Student: What surface does this nanobody cover on its target, small nuclear ribonucleoprotein E?

Tutor: It lies across a helix, neighbouring strands and their loops, where hydrophobic side chains sit beside charged ones. Nothing here is measured: both the structures and the effects on binding are computed.

Student: Here is the target: MSSHKATGKKSMLPPINLIFKYLQQQSPVTIWLYEQTQSRIQGKIRGFDEFMNIVIDDAVEISTKDGSKEELGRILLKGDNITLISSLDV

And here is the starting nanobody: QVQLVESGGGLVQAGGSLRLSCVVSGSISYLIMMGWYRQAPGKQRELVAAIGSSGRTAYVDSVKGRFTISKDNAKKTVYLQMNSLKPEDTADYFCNLLSYSETILDVWGQGTQVTVSS

Co-folded model of the target and the binder:
Amino acid sequence: MSSHKATGKKSMLPPINLIFKYLQQQSPVTIWLYEQTQSRIQGKIRGFDEFMNIVIDDAVEISTKDGSKEELGRILLKGDNITLISSLDV
Amino acid sequence: QVQLVESGGGLVQAGGSLRLSCVVSGSISYLIMMGWYRQAPGKQRELVAAIGSSGRTAYVDSVKGRFTISKDNAKKTVYLQMNSLKPEDTADYFCNLLSYSETILDVWGQGTQVTVSS
């Protein structure tokens, strides 16, 4: 269950066009995870599906408190754990 | 253990049409999310179209309205119908798996060459 589910739908599908755009442009993204507000994931989208299961290349976990970084390489994020995806604007 | 075979490319005059095919074989049961990429000489490979398991599609603006991605799950085949072709569409075209299983995402076929003459 996610506190940032879009309005009123039981089976929410992510906006395929937005994720497509991030991948196509090779735009770095910031990803926030459910119930993990003290860190975020940054990287580039390599693959995705309609359920927001997303493969991230060059993934880095960044602490919100002190900015410390942990390099994770290529990871798979399951859509149920993703709260928000945005362009990198930090 | 997954193989991708593209076909249907060729030489065509501007304004013409081609239909590309991509057959996916190996240890994969469903086409969950597929994309078509293209790579012009000296440029990076770029994603131009994608299709998901529900049939939802996405396209880069430069091909929207001209290209149509589709699939046949029973044949494990993805298609790209290219209409109103322009010289700037000249490239090698590749299909690729976009979803799940990180190791499969690095598998590429040989591609199929599309050349659009003026």

Both are numbered sequentially, with no antibody numbering scheme. The first step changes the nanobody's Ala58 to Tyr, in CDR2. What happens?

Tutor: It is predicted to impair binding. Alanine packs against Asn17 and Phe20 on the target's helix, whereas the tyrosine variant has no reliable pose. The rigid ring may be hard to accommodate there. The starting design remains the baseline, the best so far, on which each step builds.

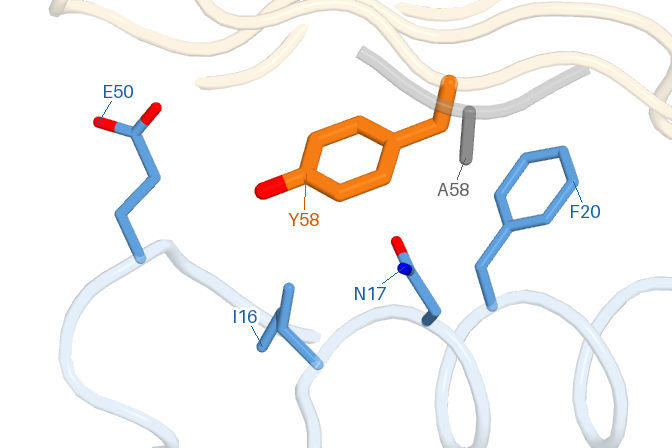
Ala58 to Tyr near target Ile16, Asn17, Phe20 and Glu50, with the old side chain gray, the new one orange and target residues blue. These views use one predicted model apiece and draw its polar contacts as dashes; some don't hold up in repeat predictions, and the text doesn't count them.

Student: What about Gly52 to Leu, also in CDR2?

Tutor: That is predicted to boost binding greatly, and it becomes the baseline. Glycine only grazes the target's Glu50, while leucine packs against Phe48, Asp49 and Glu50, plausibly filling empty space with nonpolar surface. The pose shifts too. The binder's Ile32 now meets Phe48 and Asp49, and its Met33 leaves those two and Ile16 for the target's Leu23.

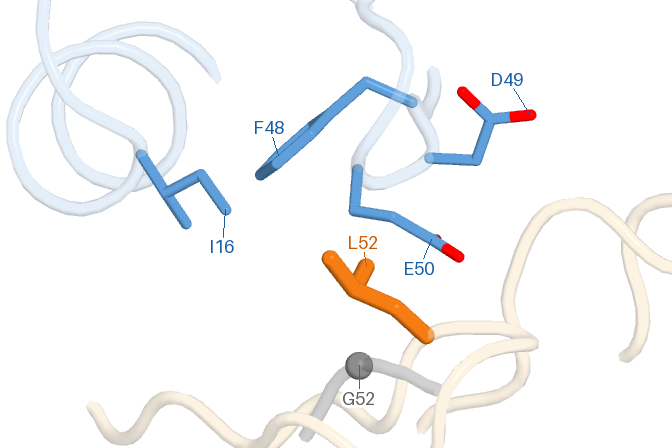
Gly52 to Leu beside target Ile16, Phe48, Asp49 and Glu50.

Student: Next comes Ser54 to Thr in CDR2, with Asp106 to Asn in CDR3.

Tutor: The pair is predicted to be deleterious, so the baseline stands. Aspartate forms salt bridges with the target's Arg46 and Arg74, but uncharged asparagine keeps only a hydrogen bond to Arg46. Threonine adds a hydrogen bond to the target's Glu50 and packing on Phe51, and the binder's Arg56 pairs with Glu50. The lost charge probably outweighs these gains, though neither substitution is tested alone.

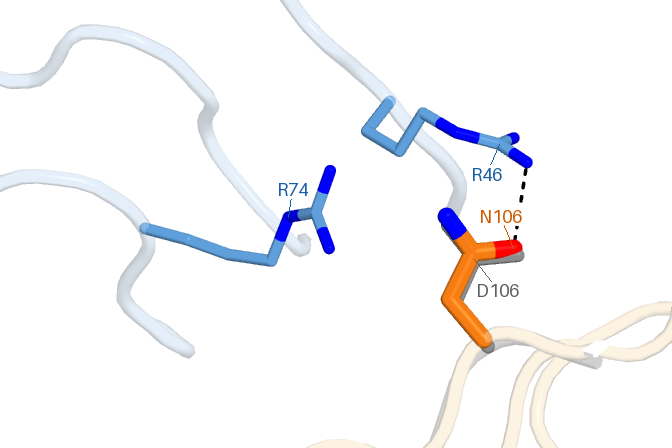
Asp106 to Asn with target Arg46 and Arg74.

Student: And Ala58 to Thr, with Tyr100 to Glu in CDR3?

Tutor: Their combined effect is predicted to be neutral, and neither is kept. Threonine retains the packing on the target's Phe20 and adds a hydrogen bond to Gln24, while glutamate touches the target's Leu76 as tyrosine does. The binder's Leu52 gains contact with Phe20, but its Leu47, Ala50 and Val60 lose theirs, so gains and losses may cancel.

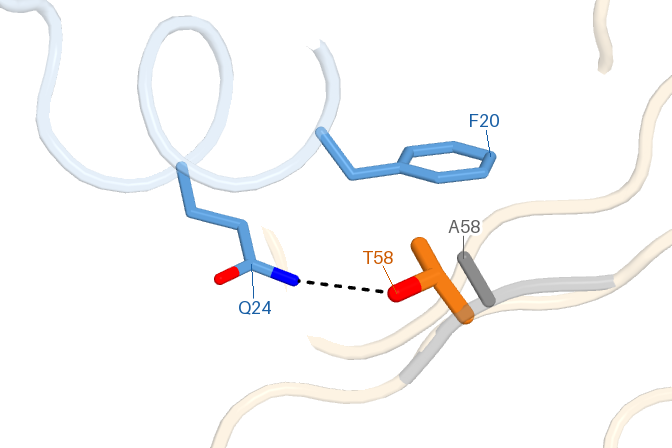
Ala58 to Thr with target Phe20 and Gln24.

Student: How does Ala50 to Phe in CDR2 fare, alongside Tyr100 to Met?

Tutor: This variant is predicted to bind worse and is dropped. Phenylalanine extends alanine's contact with the target's Phe20 to Phe48, and methionine still meets Leu76, but the binder's framework Leu47 loses the target's Gln24. Crowding by the ring is possible, although the contacts don't settle the cause.

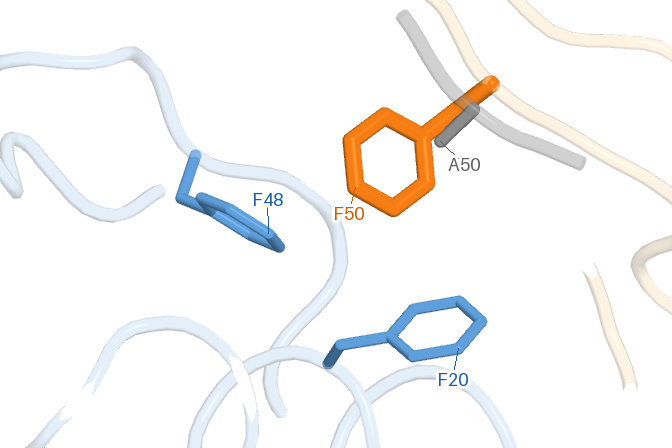
Ala50 to Phe with target Phe20 and Phe48.

Student: What does Met33 to Val do in CDR1?

Tutor: It is predicted to diminish binding, so methionine stays. Its long, flexible side chain packs against the target's Leu23 and Gly47, while valine hardly reaches Gly47 and Phe48. The binder's Ala50 and Val60 also lose the target's Phe20, though its Tyr30 gains a hydrogen bond to the target's Asn53. Reach seems to matter at this position.

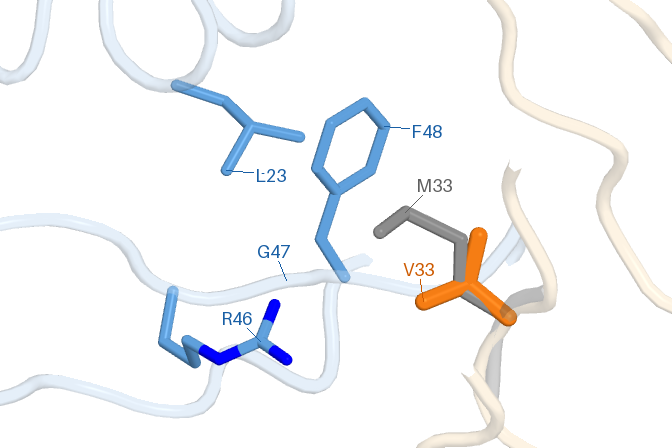
Met33 to Val among target Leu23, Arg46, Gly47 and Phe48.

Student: Still in CDR1, what about Tyr30 to Phe with Ile32 to Leu?

Tutor: Binding is predicted to stay about the same, as does the baseline. Tyrosine packs against and hydrogen bonds to the target's Asp49, whereas phenylalanine, lacking the hydroxyl, makes no lasting contact. Leucine keeps isoleucine's hold on the target's Phe48 and trades Asp49 for Asn53. A new hydrogen bond from the binder's Tyr100 to the target's Lys78 may compensate.

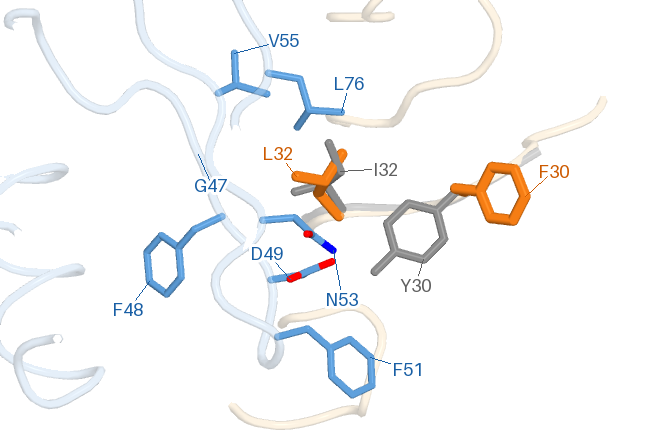
Ile32 to Leu and Tyr30 to Phe near target Phe48, Asp49, Phe51 and Asn53.

Student: And Tyr30 to Met with Leu52 to Ile?

Tutor: These are predicted to be neutral and are not carried forward. Methionine gives up tyrosine's contacts with the target's Asp49. Isoleucine covers the target's Phe48, Asp49 and Glu50 just as leucine does, suggesting that either branched hydrophobic shape fits.

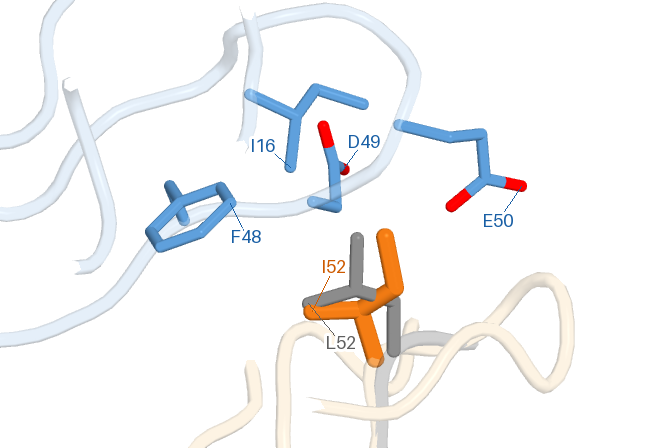
Leu52 to Ile beside target Ile16, Phe48, Asp49 and Glu50.

Student: What follows from Leu52 to Pro with Ser54 to Asn?

Tutor: Together they are predicted to impair binding severely, and both are discarded. In the baseline, leucine covers the target's Phe48, Asp49 and Glu50, and serine rests on Glu50. The variant has no dependable pose. Proline restricts the backbone and lacks leucine's reach, so it is the likelier cause, but asparagine may contribute.

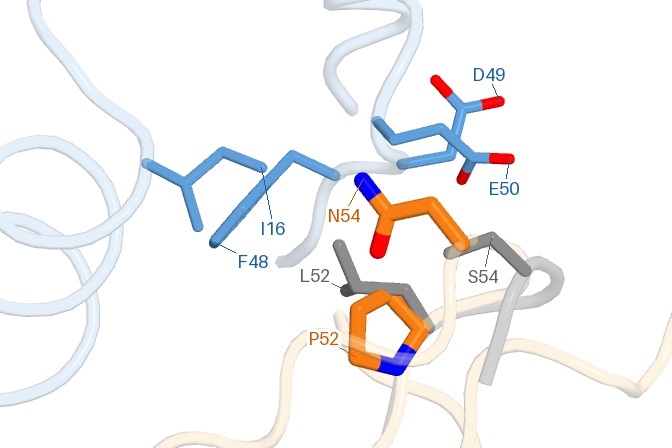
Leu52 to Pro and Ser54 to Asn, laid onto the earlier design's pose, near target Ile16, Phe48, Asp49 and Glu50.

Student: What about Tyr30 to Asn on its own?

Tutor: The substitution is predicted to be neutral, and tyrosine stays. Contact with the target's Asp49 disappears, the binder's Tyr100 gains a hydrogen bond to the target's Lys78, and its Val60 loses Phe20. With phenylalanine, methionine and asparagine all tolerated at position 30, tyrosine's hydrogen bond looks dispensable.

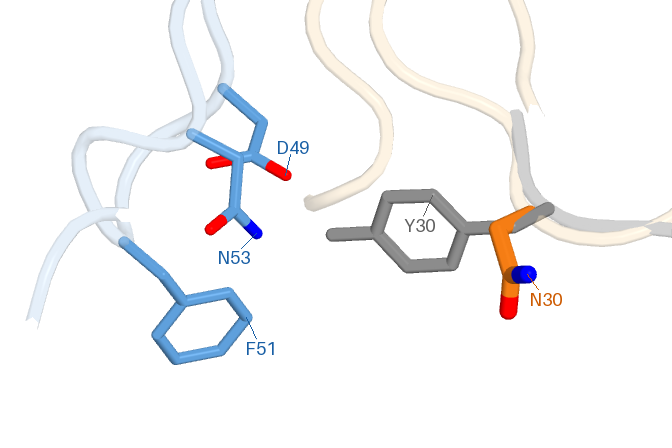
Tyr30 to Asn near target Asp49, Phe51 and Asn53.

Student: Back in CDR2, how about Ser53 to Thr with Tyr59 to Gln?

Tutor: That variant is predicted to bind about as well as the baseline, which stands. Threonine loses serine's hydrogen bond to the target's Glu50, and the binder's Ser54 stops packing there. Position 59 only skims the target's Phe20 with either residue. Water may readily replace a surface hydrogen bond like serine's.

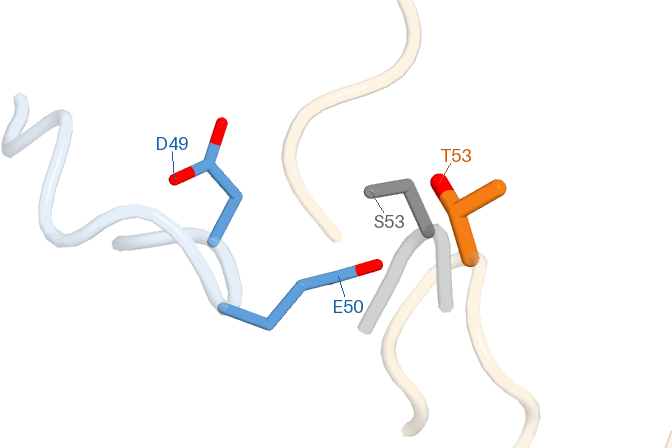
Ser53 to Thr with target Asp49 and Glu50.

Student: In CDR3, what do Tyr100 to Met and Ile104 to Phe do?

Tutor: They are predicted to diminish binding, so neither is kept. Phenylalanine touches the same target residues as isoleucine: Val55, Arg74, Ile75 and Leu76. Methionine, however, loses tyrosine's packing on Leu76. The binder's Met33 gains the target's Phe48. Both variants carrying Met100 fare worse, but each has another substitution, so the cause remains uncertain.

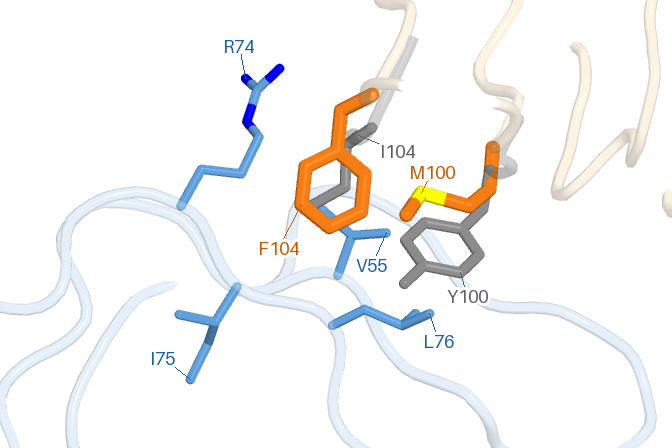
Ile104 to Phe and Tyr100 to Met with target Val55, Arg74, Ile75 and Leu76.

Student: And Leu98 to Val, in the same loop?

Tutor: It is predicted to leave binding essentially unchanged, and the baseline holds. Leucine packs against the target's Arg46, Gly47 and Val55. Valine keeps only Val55, while the binder's Met33 picks up Phe48. A smaller hydrophobic side chain apparently suffices.

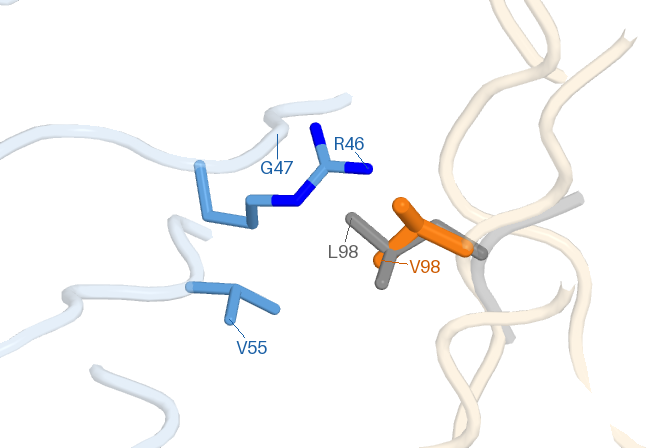
Leu98 to Val with target Arg46, Gly47 and Val55.

Student: What of Ser53 to His with Tyr59 to Leu?

Tutor: This pair is predicted to be neutral and is set aside. Histidine only brushes the target's Glu50, without serine's hydrogen bond, and leucine is as marginal to the target's Phe20 as tyrosine. Neither side chain seems to bear much load.

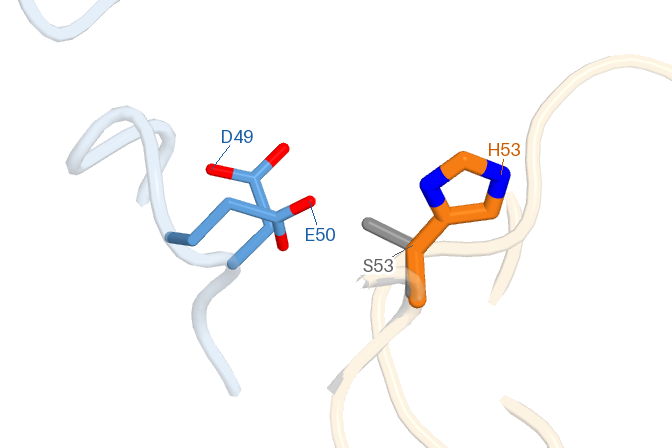
Ser53 to His with target Asp49 and Glu50.

Student: How about Leu98 to Gly?

Tutor: That is predicted to be strongly deleterious, so leucine remains. Its packing on the target's Arg46, Gly47 and Val55 gives way to a complex with no trustworthy pose. Unlike valine, glycine has no side chain, so it may leave a cavity and loosen CDR3.

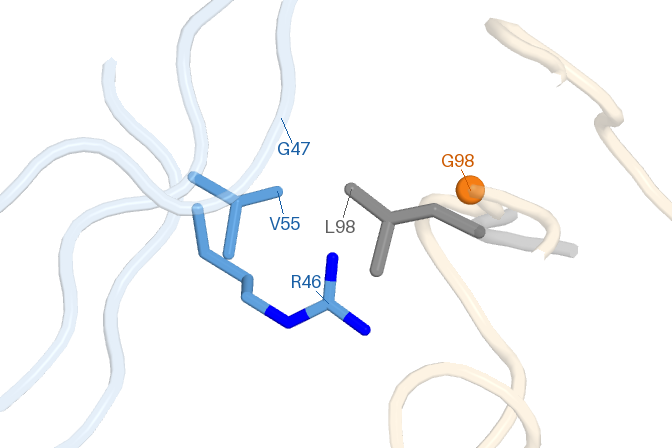
Leu98 to Gly with target Arg46, Gly47 and Val55.

Student: And Ile32 to Leu with Leu98 to Ile?

Tutor: The combination is predicted to improve binding, and both enter the baseline. Leu32 keeps the contacts with the target's Phe48 and Asp49. Ile98 retains Arg46 but loses Gly47 and Val55, and the binder's Met33 gains Phe48. These contacts don't readily explain the gain. A subtler improvement in fit is possible, but neither substitution can take the credit alone.

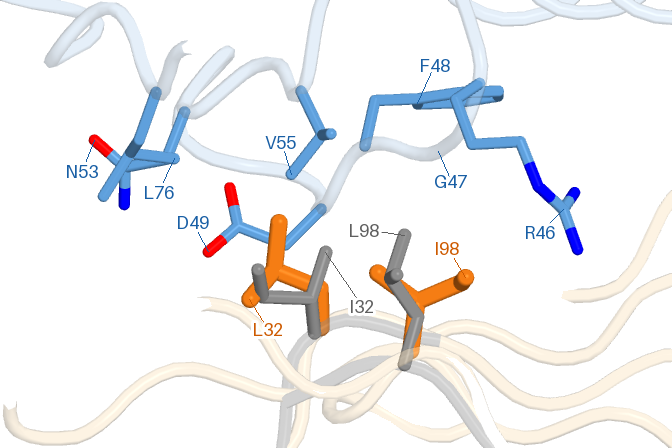
Ile32 to Leu and Leu98 to Ile near target Arg46, Gly47, Phe48, Asp49 and Val55.

Student: What happens with Ser54 to Arg and Ala58 to Leu?

Tutor: This variant is predicted to bind better and becomes the baseline. Where alanine meets only the target's Phe20, leucine spans Ile16, Phe20 and Phe48, perhaps fitting this hydrophobic patch in a way tyrosine cannot. Arginine packs against the target's Glu50 and Phe51, replacing serine's hydrogen bond to Glu50 with a backbone one. The binder's Ser53, Gly55 and Arg56 also gain backbone hydrogen bonds to Glu50, while its Leu32 loses Asp49 and its Ala50 loses Phe20. Either substitution, or both, could be responsible.

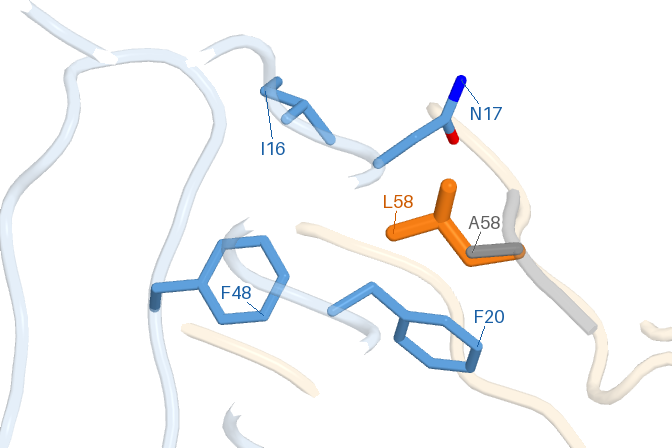
Ala58 to Leu with target Ile16, Asn17, Phe20 and Phe48.

Student: And Ser53 to Tyr?

Tutor: Its effect is predicted to be neutral, so serine stays. Tyrosine loses the side-chain hydrogen bond to the target's Glu50, keeps the backbone one and adds packing on Phe51. This fits the tolerance seen with threonine and histidine.

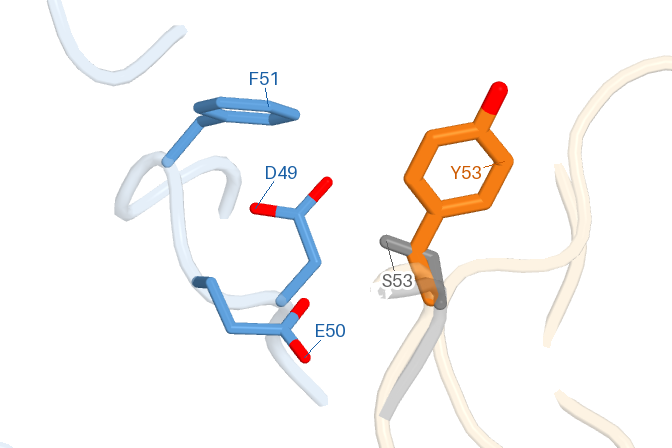
Ser53 to Tyr with target Asp49, Glu50 and Phe51.

Student: Which design comes out best overall?

Tutor: The one carrying Gly52 to Leu, Ile32 to Leu, Leu98 to Ile, Ser54 to Arg and Ala58 to Leu. It is predicted to bind far better than the start, with a confidently modelled interface.

Its sequence is: QVQLVESGGGLVQAGGSLRLSCVVSGSISYLLMMGWYRQAPGKQRELVAAILSRGRTLYVDSVKGRFTISKDNAKKTVYLQMNSLKPEDTADYFCNLISYSETILDVWGQGTQVTVSS

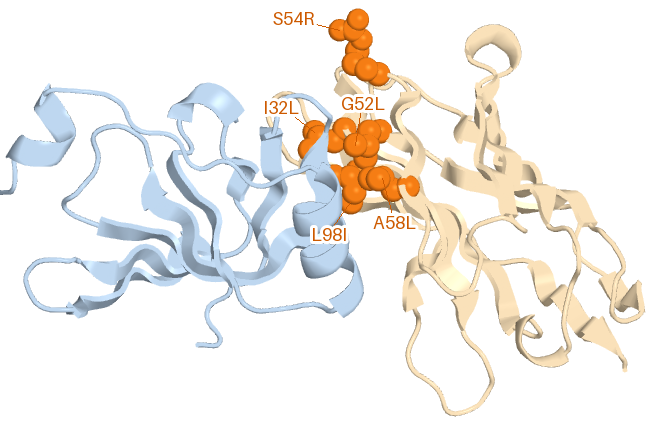
The whole final complex, with the target pale blue, the binder pale orange and side chains that differ from the start as orange spheres.

Student: So what does this target want from a binder?

Tutor: The predictions favor hydrophobic cover for the target's Ile16, Phe20, Leu23 and Phe48. On the binder, that means leucine or isoleucine at 52, the long methionine at 33 and, in the combinations seen, leucine at 32 and 58. Along the target's strands, they favor a branched hydrophobic residue at 98 and keeping Tyr100 and Ile104 against the target's Leu76.

For polar contacts, they favor an acidic residue at binder position 106, facing the target's Arg46 and Arg74, and backbone hydrogen bonds between binder residues 53 to 56 and the target's Glu50. The binder's side chains at 30, 53 and 59 appear free to vary.

They argue against glycine at 52 or 98, valine at 33 and tyrosine at 58. Proline at 52, phenylalanine at 50 or 104, methionine at 100 and losing the charge at 106 also look risky, though that evidence comes only from paired substitutions.